# Tuning a minibinder against a DUF695 protein

Near the C-terminus of a DUF695 domain-containing protein from Cytophagales sits a tryptophan, its broad ring offered from a helix with charged residues nearby. A 94-residue minibinder was modelled against this site and mutated step by step, each time from the running best. All structures and outcomes here were computed, with no affinity measured.

Target sequence: MKIHALATWVLAGSLLQCTQAPEKEPPGTLPTTQGTFAPYLPSIIKADIDPYRPVKGKSRAEIKDLLKDMFEADQRWRDSLHTRHQPERNAFYQNKMVATDAANRILLDRIIEEFGWPTLSAFGEEGVEAAWYILWHHRDDRTYLTKYLDQLQQAAAQKEIPYNHYLTVKEWVEWKAPQ

Starting binder: MEMTPEELYKELKSNPKKFIKYLKKKLKKKYKDPDELVEGALDIIEKVLAPIDKELYEFLKFLASKKKFKNFEEAVDFAFDLLEFVVSTLKKFI

Co-folded model of the target and the binder:
Amino acid sequence: MKIHALATWVLAGSLLQCTQAPEKEPPGTLPTTQGTFAPYLPSIIKADIDPYRPVKGKSRAEIKDLLKDMFEADQRWRDSLHTRHQPERNAFYQNKMVATDAANRILLDRIIEEFGWPTLSAFGEEGVEAAWYILWHHRDDRTYLTKYLDQLQQAAAQKEIPYNHYLTVKEWVEWKAPQ
Amino acid sequence: MEMTPEELYKELKSNPKKFIKYLKKKLKKKYKDPDELVEGALDIIEKVLAPIDKELYEFLKFLASKKKFKNFEEAVDFAFDLLEFVVSTLKKFI
């Protein structure tokens, strides 16, 4: 029994959001000859989401759409990084992932500042899933995970996020604690 | 388990719900002890996850080490939850 939440009545018809189109993958995503992606392109590698998109003053429907865009960006290259058949492209995928994770963290922090930890009633299941995975991708930063742990606990107690979203983060923070 | 890590990865990515049910059935048939069943599930997870994210595999192993199972069905449920987490991880953010 997964939590279905969907008592949200948020109007999904807002197409007024300003989103940037994702950066296209270089033409070399198909098997090219023996080239590897050049590690010298990090100055051109841009995040797939703009960390400065407006948050303050936006409606819940607009933030729900932003969270959807953030999650699409978060997921765009992740599967490709772990494809054993394209190791020569791993630097490109890694650089895209790192840049996008950093941009998404900035956006997530700004959303939380204005609206609190994203909840089912505010932003639906997609918003809840997006926020949690974006946080989880920064799990090497124990301090960052700990920053939101109390909000996760409260949201889980109110059944506004899956309890396992809270529990997984709590157990990870405890596991990574300094001895 | 006779499947290679690549075959396991491919099955978990392409048809995860059906394959997890298959793995659960295989583990229940092979093991009668709660701890051995969970270790069997962790062996499968190691083949798929450790080459990709060894630290995350070690975390799941840690979670398993904390559990005390009252009965076999509790261990089955926990093993199923671990496999579902791995599927979510493979689809969403490895």
């Amino acid at each position: 029994m997964k939590i279905h939440a969907l008592a949200t009545w948020v109007l999904a018809g807002s197409l007024l959001q300003c989103t940037q189109a994702p950066e296209k993958e270089p033409p070399g995503t198909l098997p090219t000859t023996q080239g590897t992606f050049a590690p010298y392109l990090p100055s051109i590698i841009k995040a797939d989401i703009d960390p400065y998109r407006p948050v303050k003053g936006k409606s819940r429907a607009e933030i729900k759409d932003l969270l959807k865009d953030m999650f699409e960006a978060d997921q765009r290259w992740r599967d490709s990084l772990h494809t054993r058949h394209q190791p020569e492209r791993n630097a490109f995928y890694q650089n895209k992932m790192v840049a996008t994770d950093a941009a998404n963290r900035i956006l997530l922090d700004r959303i939380i500042e204005e609206f609190g930890w994203p909840t089912l009633s505010a932003f639906g299941e997609e918003g809840v899933e997006a926020a949690w995975y974006i946080l989880w991708h920064h799990r090497d930063d124990r301090t960052y995970l700990t920053k939101y742990l109390d909000q996760l606990q409260q949201a889980a107690a109110q059944k506004e996020i899956p309890y396992n979203h809270y529990l997984t983060v709590k157990e990870w923070v405890e596991w990574k604690a300094p001895q | 388990m006779e499947m290679t890590p690549e075959e396991l990865y491919k099955e978990l990515k392409s048809n995860p719900k059906k394959f997890i049910k298959y793995l659960k059935k295989k583990l229940k048939k092979k093991y009668k002890d709660p701890d051995e069943l969970v270790e069997g599930a962790l062996d499968i997870i190691e083949k798929v996850l450790a080459p990709i994210d060894k630290e995350l595999y070690e975390f799941l192993k840690f979670l398993a080490s904390k559990k005390k199972f009252k009965n076999f069905e509790e261990a089955v449920d926990f093993a199923f939850d671990l496999l579902e987490f791995v599927v979510s991880t493979l689809k969403k953010f490895i």

That tryptophan was Trp175, and the binder's fourth helix laid Glu55, Glu58, Phe59 and Phe62 against it. Binder Asp53, Glu55 and Lys66 formed salt bridges with target Arg139, Lys176 and Glu171, respectively. The binder's tail, residues 92 to 94, reached a second patch around target His82 and Tyr133.

## Step 1: E55H/I94L

E55H/I94L came out behind in the prediction. Binder His55 still touched target Trp172 and Trp175 but lacked glutamate's salt bridge to Lys176. In the tail, Leu94 lost isoleucine's contact with target His82. Either loss could have mattered.

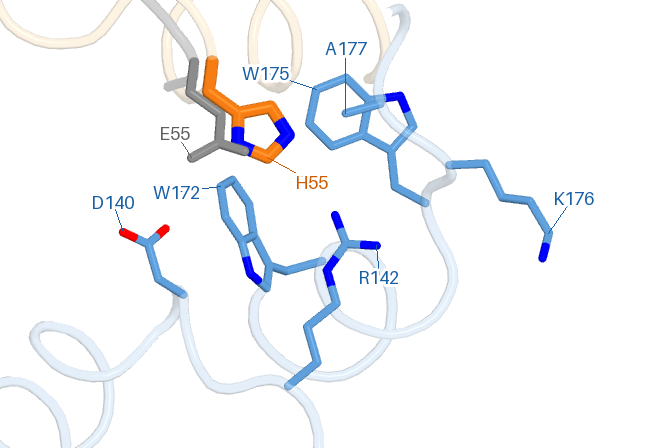
E55H near target Trp172, Trp175 and Lys176, with the old side chain gray, the new one orange and target residues blue. The close-ups each come from a single predicted structure, whose polar contacts are dashed; the text goes by what most predictions agree on, which may be fewer bonds.

## Step 2: D53E/K92Q/F93Q

D53E/K92Q/F93Q was predicted to impair binding. Binder Glu53 kept the bridge to target Arg139, but the glutamines left the target's aromatic patch of Phe71, Tyr133, Trp136 and His137. Gln92 only grazed target Met97, and Gln93 moved to target Leu81. The displaced tail seemed the likelier cause.

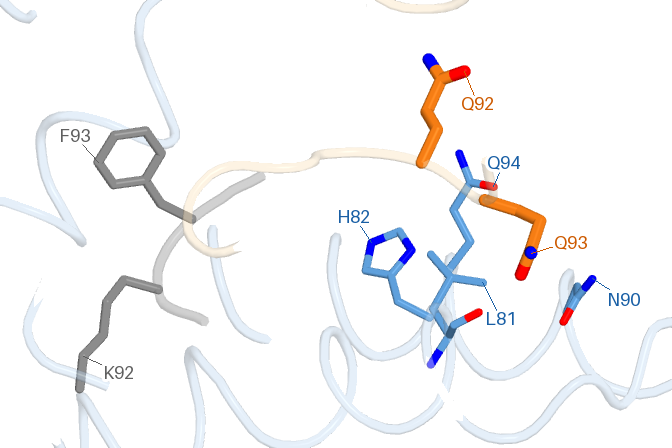
K92Q/F93Q near target Leu81 and His82, with the old binder laid onto the new pose.

## Step 3: K92H

With K92H, at the end of helix 5, predicted affinity increased. Histidine kept lysine's packing against target Phe71, Gln75 and Tyr133, gave up the salt bridge to Glu129 and added a backbone hydrogen bond with His137. A polar ring may suit this aromatic patch better than a flexible chain. This design became the running best.

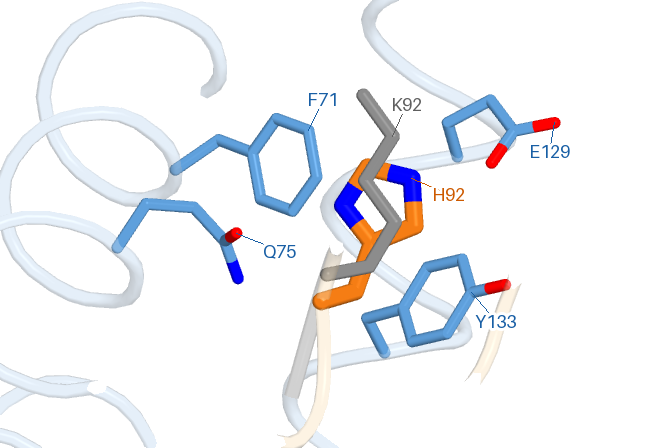
K92H among target Phe71, Gln75, Glu129 and Tyr133.

## Step 4: I94Y

I94Y left predicted binding about the same and was not kept. The binder's last residue traded packing against target His82 for a backbone hydrogen bond with Arg139, while binder His92 gained a hydrogen bond to target Glu129. Gains and losses apparently balanced.

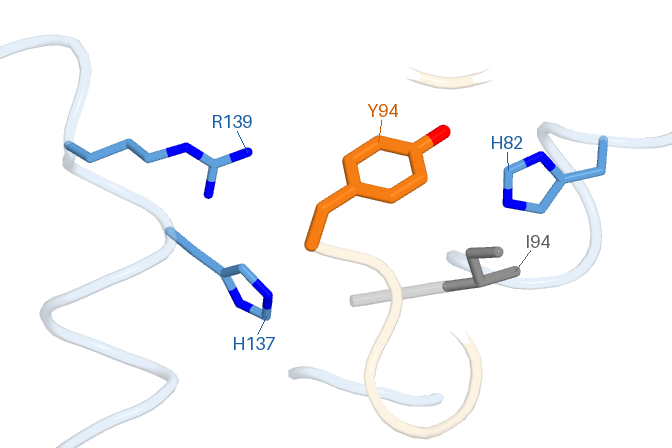
I94Y near target His82, His137 and Arg139, with the old binder laid onto the new pose.

## Step 5: L56N

L56N, in helix 4, scored below the running best. Both side chains only brushed target Trp136, Arg139 and Trp172, but the binder shifted and its Phe93 lost a backbone hydrogen bond with target Arg78. A polar amide may be a poorer neighbour for tryptophans than leucine.

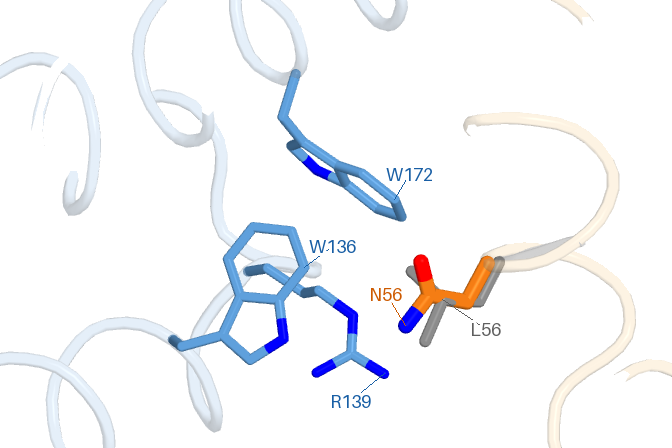
L56N beside target Trp136, Arg139 and Trp172.

## Step 6: Y9H/E55L/K91E

The modelled interaction got weaker with Y9H/E55L/K91E. Binder positions 9 and 91 had been only marginally in contact. Leu55 still lay against target Trp172 and Trp175 but could not pair with Lys176, a plausible cost that this triple mutation did not isolate.

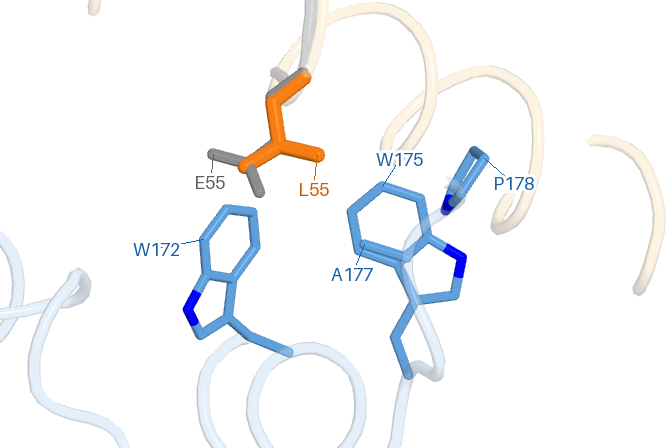
E55L near target Trp172 and Trp175, with the old binder laid onto the new pose.

## Step 7: E55Q/F59A/F93K

E55Q/F59A/F93K fell far behind in the prediction, and the binder could no longer be placed reliably. The mutations removed the charge facing target Lys176, the ring against Trp172 and Trp175, and the ring against His82. Stripping both patches at once probably left too little to hold on with.

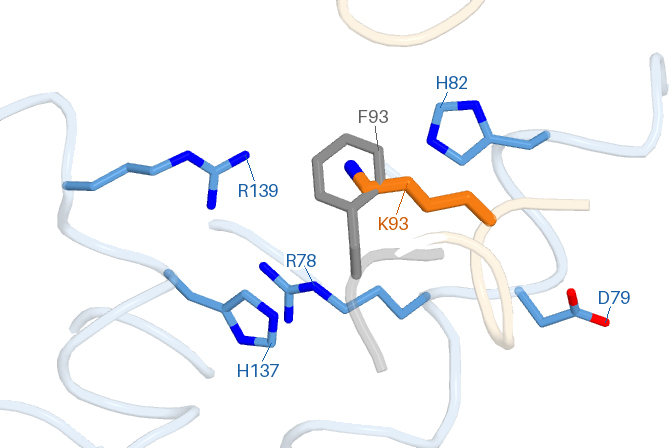
F93K near target Arg78 and His82, with the variant laid onto the earlier pose.

## Step 8: Y9L/E55K/L63Y

Predicted affinity decreased sharply with Y9L/E55K/L63Y. Binder Lys55 paired with target Asp140, but lost the Lys176 bridge and sat near the like charge of Arg142. Binder Tyr63 gave up leucine's packing against target Glu171, and Leu9 made no lasting contact. A new salt bridge did not offset the other changes.

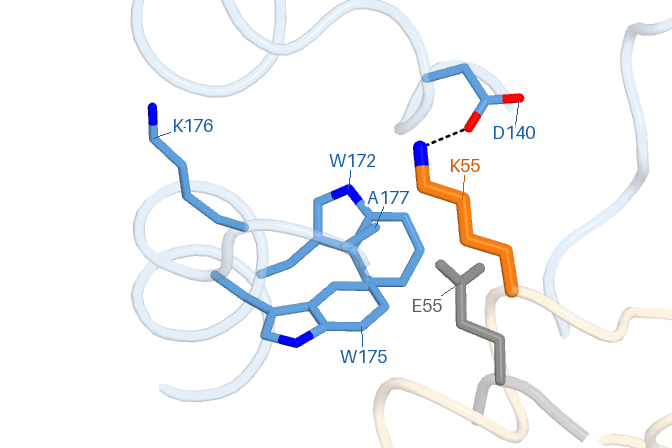
E55K beside target Asp140, Trp172, Trp175 and Lys176.

## Step 9: K13Y/F85N

K13Y/F85N scored far below the running best. The binder's first helix lost its salt bridge to target Asp79, and its fifth lost a ring resting on target Thr168. Neither replacement found a stable partner, and the two losses could not be separated.

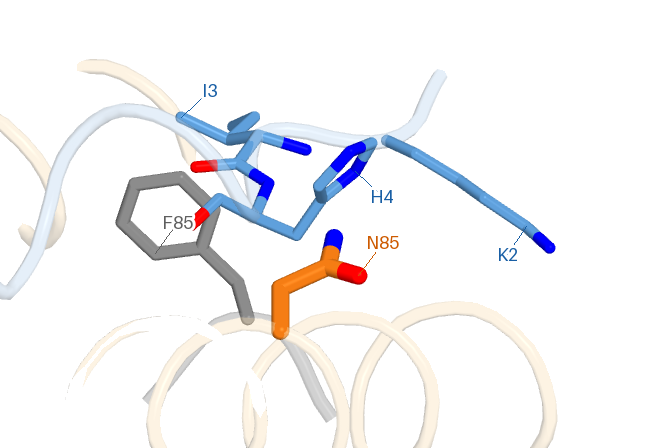
F85N near target Lys2, Ile3 and His4, with the old binder laid onto the new pose.

## Step 10: K66Y

K66Y was predicted to impair binding severely. The helix 4 lysine had formed a salt bridge with target Glu171, whereas tyrosine merely skimmed target Leu6. As a lone mutation, it suggested that Glu171 needed a positive partner.

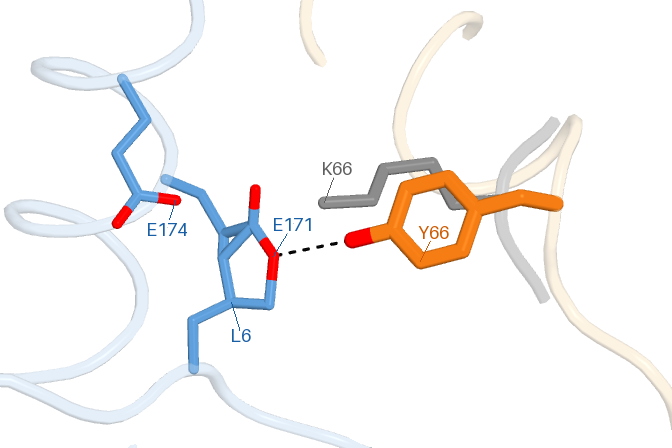
K66Y with target Leu6, Glu171 and Glu174.

## Step 11: L63K

L63K came out about level in the prediction and was not adopted. Leucine had rested against target Glu171; lysine formed a salt bridge with it, while binder Lys66, one helical turn away, lost its own. The bridge seemed simply to change hands.

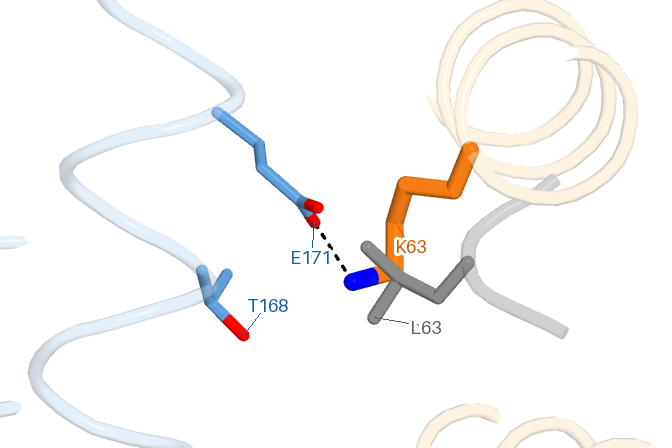
L63K beside target Thr168 and Glu171.

## Step 12: E55L/L56H/I94V

With E55L/L56H/I94V, the modelled interaction got much weaker. No trustworthy pose emerged, so the new contacts were unknown. The binder had lost its partner for target Lys176, gained a polar ring near Trp136 and shortened the side chain that met His82, and these costs may have compounded.

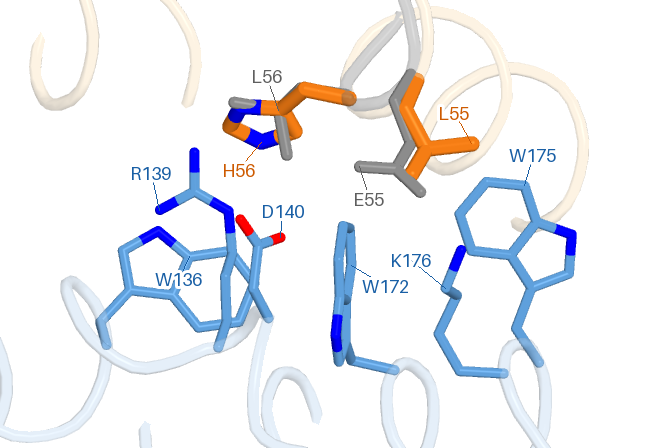
E55L/L56H near target Trp136, Trp172 and Lys176, with the variant laid onto the earlier pose.

## Step 13: I94D

I94D decreased predicted affinity. Aspartate formed a salt bridge with target Arg139, but the packing against His82 disappeared, as did the backbone hydrogen bond between binder His92 and target His137. A charge pair at the chain's end may have been too little compensation.

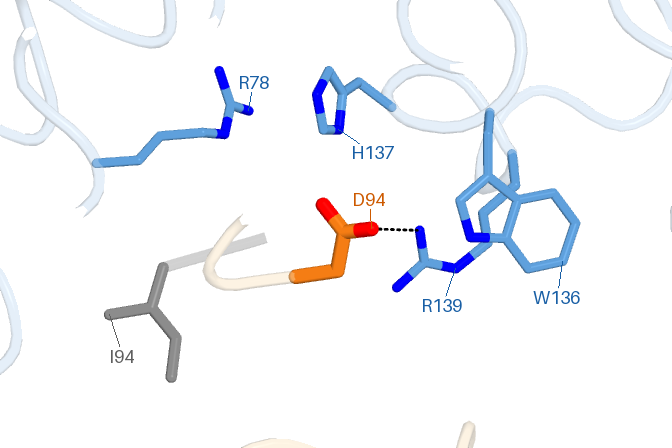
I94D near target His137 and Arg139, with the old binder laid onto the new pose.

## Step 14: L56W

L56W came out far behind in the prediction. Tryptophan made fuller contact with target Trp136 than leucine had, but the binder moved and its tail lost backbone hydrogen bonds with target His137 and Arg78. The ring may have been too bulky to fit without disturbing the other patch.

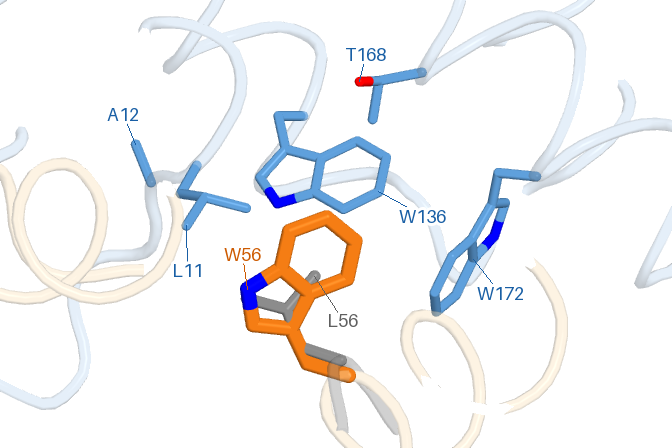
L56W near target Trp136, Thr168 and Trp172, with the old binder laid onto the new pose.

## Step 15: F62Y/K67E

F62Y/K67E was predicted to improve binding, and both mutations were carried forward. Binder Tyr62 kept a ring against target Trp175. In the following loop, Glu67 touched target Ile3, where lysine had had no regular partner. Binder Leu63 and Phe78 also met Ile3, and Asp81 met target Leu6. This wider footprint may have helped, though neither mutation could be credited alone.

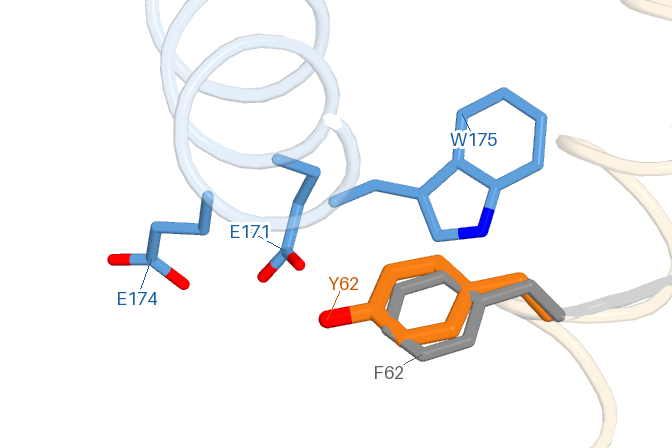
F62Y near target Glu171, Glu174 and Trp175, with the old binder laid onto the new pose.

## Step 16: F59Y/D81I

F59Y/D81I scored far below the new running best, with no dependable placement of the binder. Its Phe59 had nestled among target Thr168, Glu171, Trp172 and Trp175, while its Asp81 had hydrogen-bonded to the backbone of target Ala7. A crowded hydroxyl, the loss of that bond, or both could have been responsible.

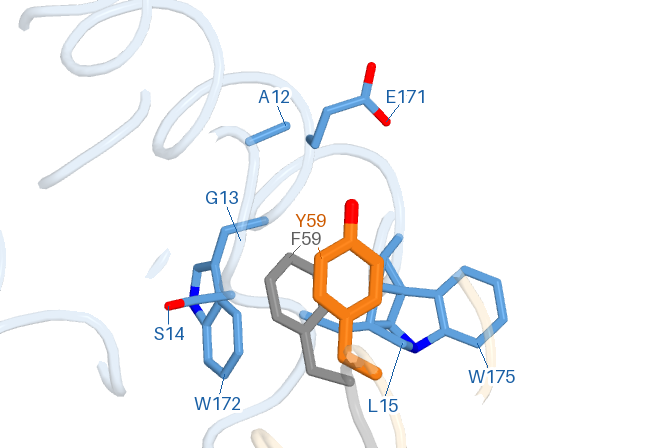
F59Y with target Glu171, Trp172 and Trp175.

## Step 17: T89L/F93N/I94L

The modelled interaction got stronger with T89L/F93N/I94L, which became the running best. In helix 5, Leu89 reached target Trp136, adding hydrophobic contact that threonine had lacked. Binder Asn93 stayed against target Arg78 and Asp79 and hydrogen-bonded to Gln75, while binder Leu94 added a backbone hydrogen bond with target Trp136.

Binder Phe59 and Phe85 also gained contact with target Trp136 and Trp132, respectively, as contacts with Ile3 and Leu6 fell away. Better coverage of the tryptophans plausibly explained the joint gain.

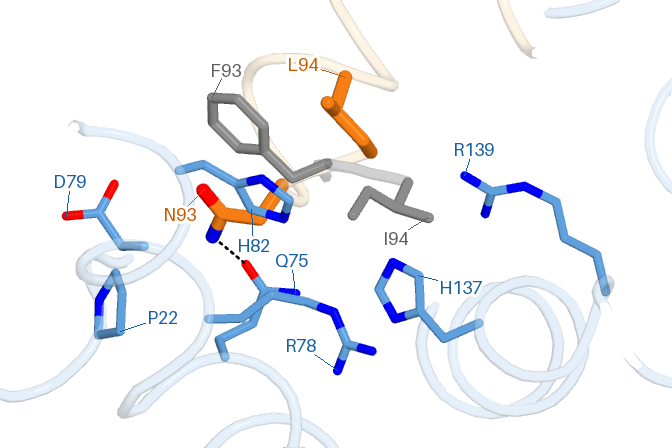
F93N/I94L among target Gln75, Arg78, Asp79 and Arg139.

## Step 18: L94W

L94W made little difference to predicted affinity and was set aside. Tryptophan reached target His82 and kept the backbone hydrogen bond with Arg139, but lost the one with Trp136. As in step 4, a large terminal ring rearranged contacts for no clear gain.

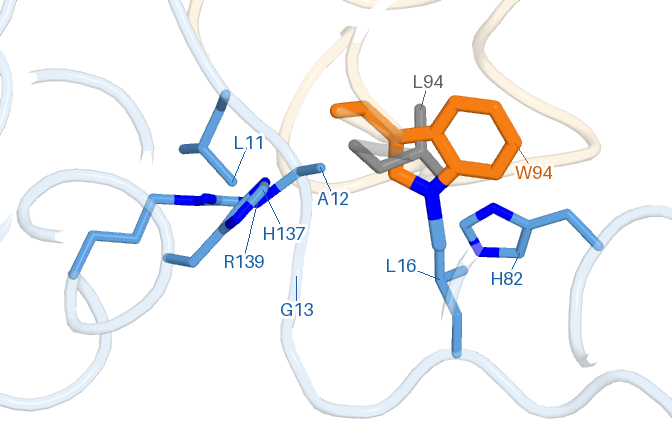
L94W near target His82, His137 and Arg139.

## The design with F62Y/K67E/T89L/K92H/F93N/I94L

The overall best came from step 17 and included the mutations from steps 3 and 15. It came out far ahead of the start in the prediction, with a confidently modelled interface.

Final binder: MEMTPEELYKELKSNPKKFIKYLKKKLKKKYKDPDELVEGALDIIEKVLAPIDKELYEFLKYLASKEKFKNFEEAVDFAFDLLEFVVSLLKHNL

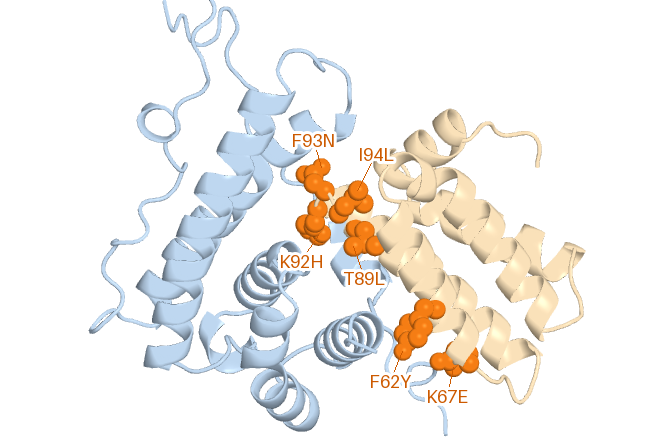
The final complex, with the target pale blue, the binder pale orange and side chains that differ from the start as orange spheres.

## What this target wants from a binder

The predictions favored hydrophobic cover for the target's tryptophans: binder Phe59 against Trp136, Trp172 and Trp175, an aromatic residue at 62 against Trp175, Phe85 against Trp9 and Trp132, and Leu89 against Trp136. These preferences rested on contacts and combined mutations. At binder position 56, single mutations showed leucine ahead of both polar asparagine and bulky tryptophan.

Around that core, they favored matched charges, most clearly a binder lysine within reach of target Glu171. Binder Asp53 and Glu55 paired with target Arg139 and Lys176. Every design that replaced Glu55 fell behind, although each carried other mutations too.

In the tail, they favored histidine at 92 against target Phe71 and Tyr133, and accepted a hydrogen-bonding asparagine at 93 alongside Leu89 and Leu94. Position 94 tolerated several large uncharged side chains, but aspartate scored lower. The changes to avoid were those that left target Glu171 unpaired, stripped rings from the core, or bought one local contact while disturbing the rest of the interface.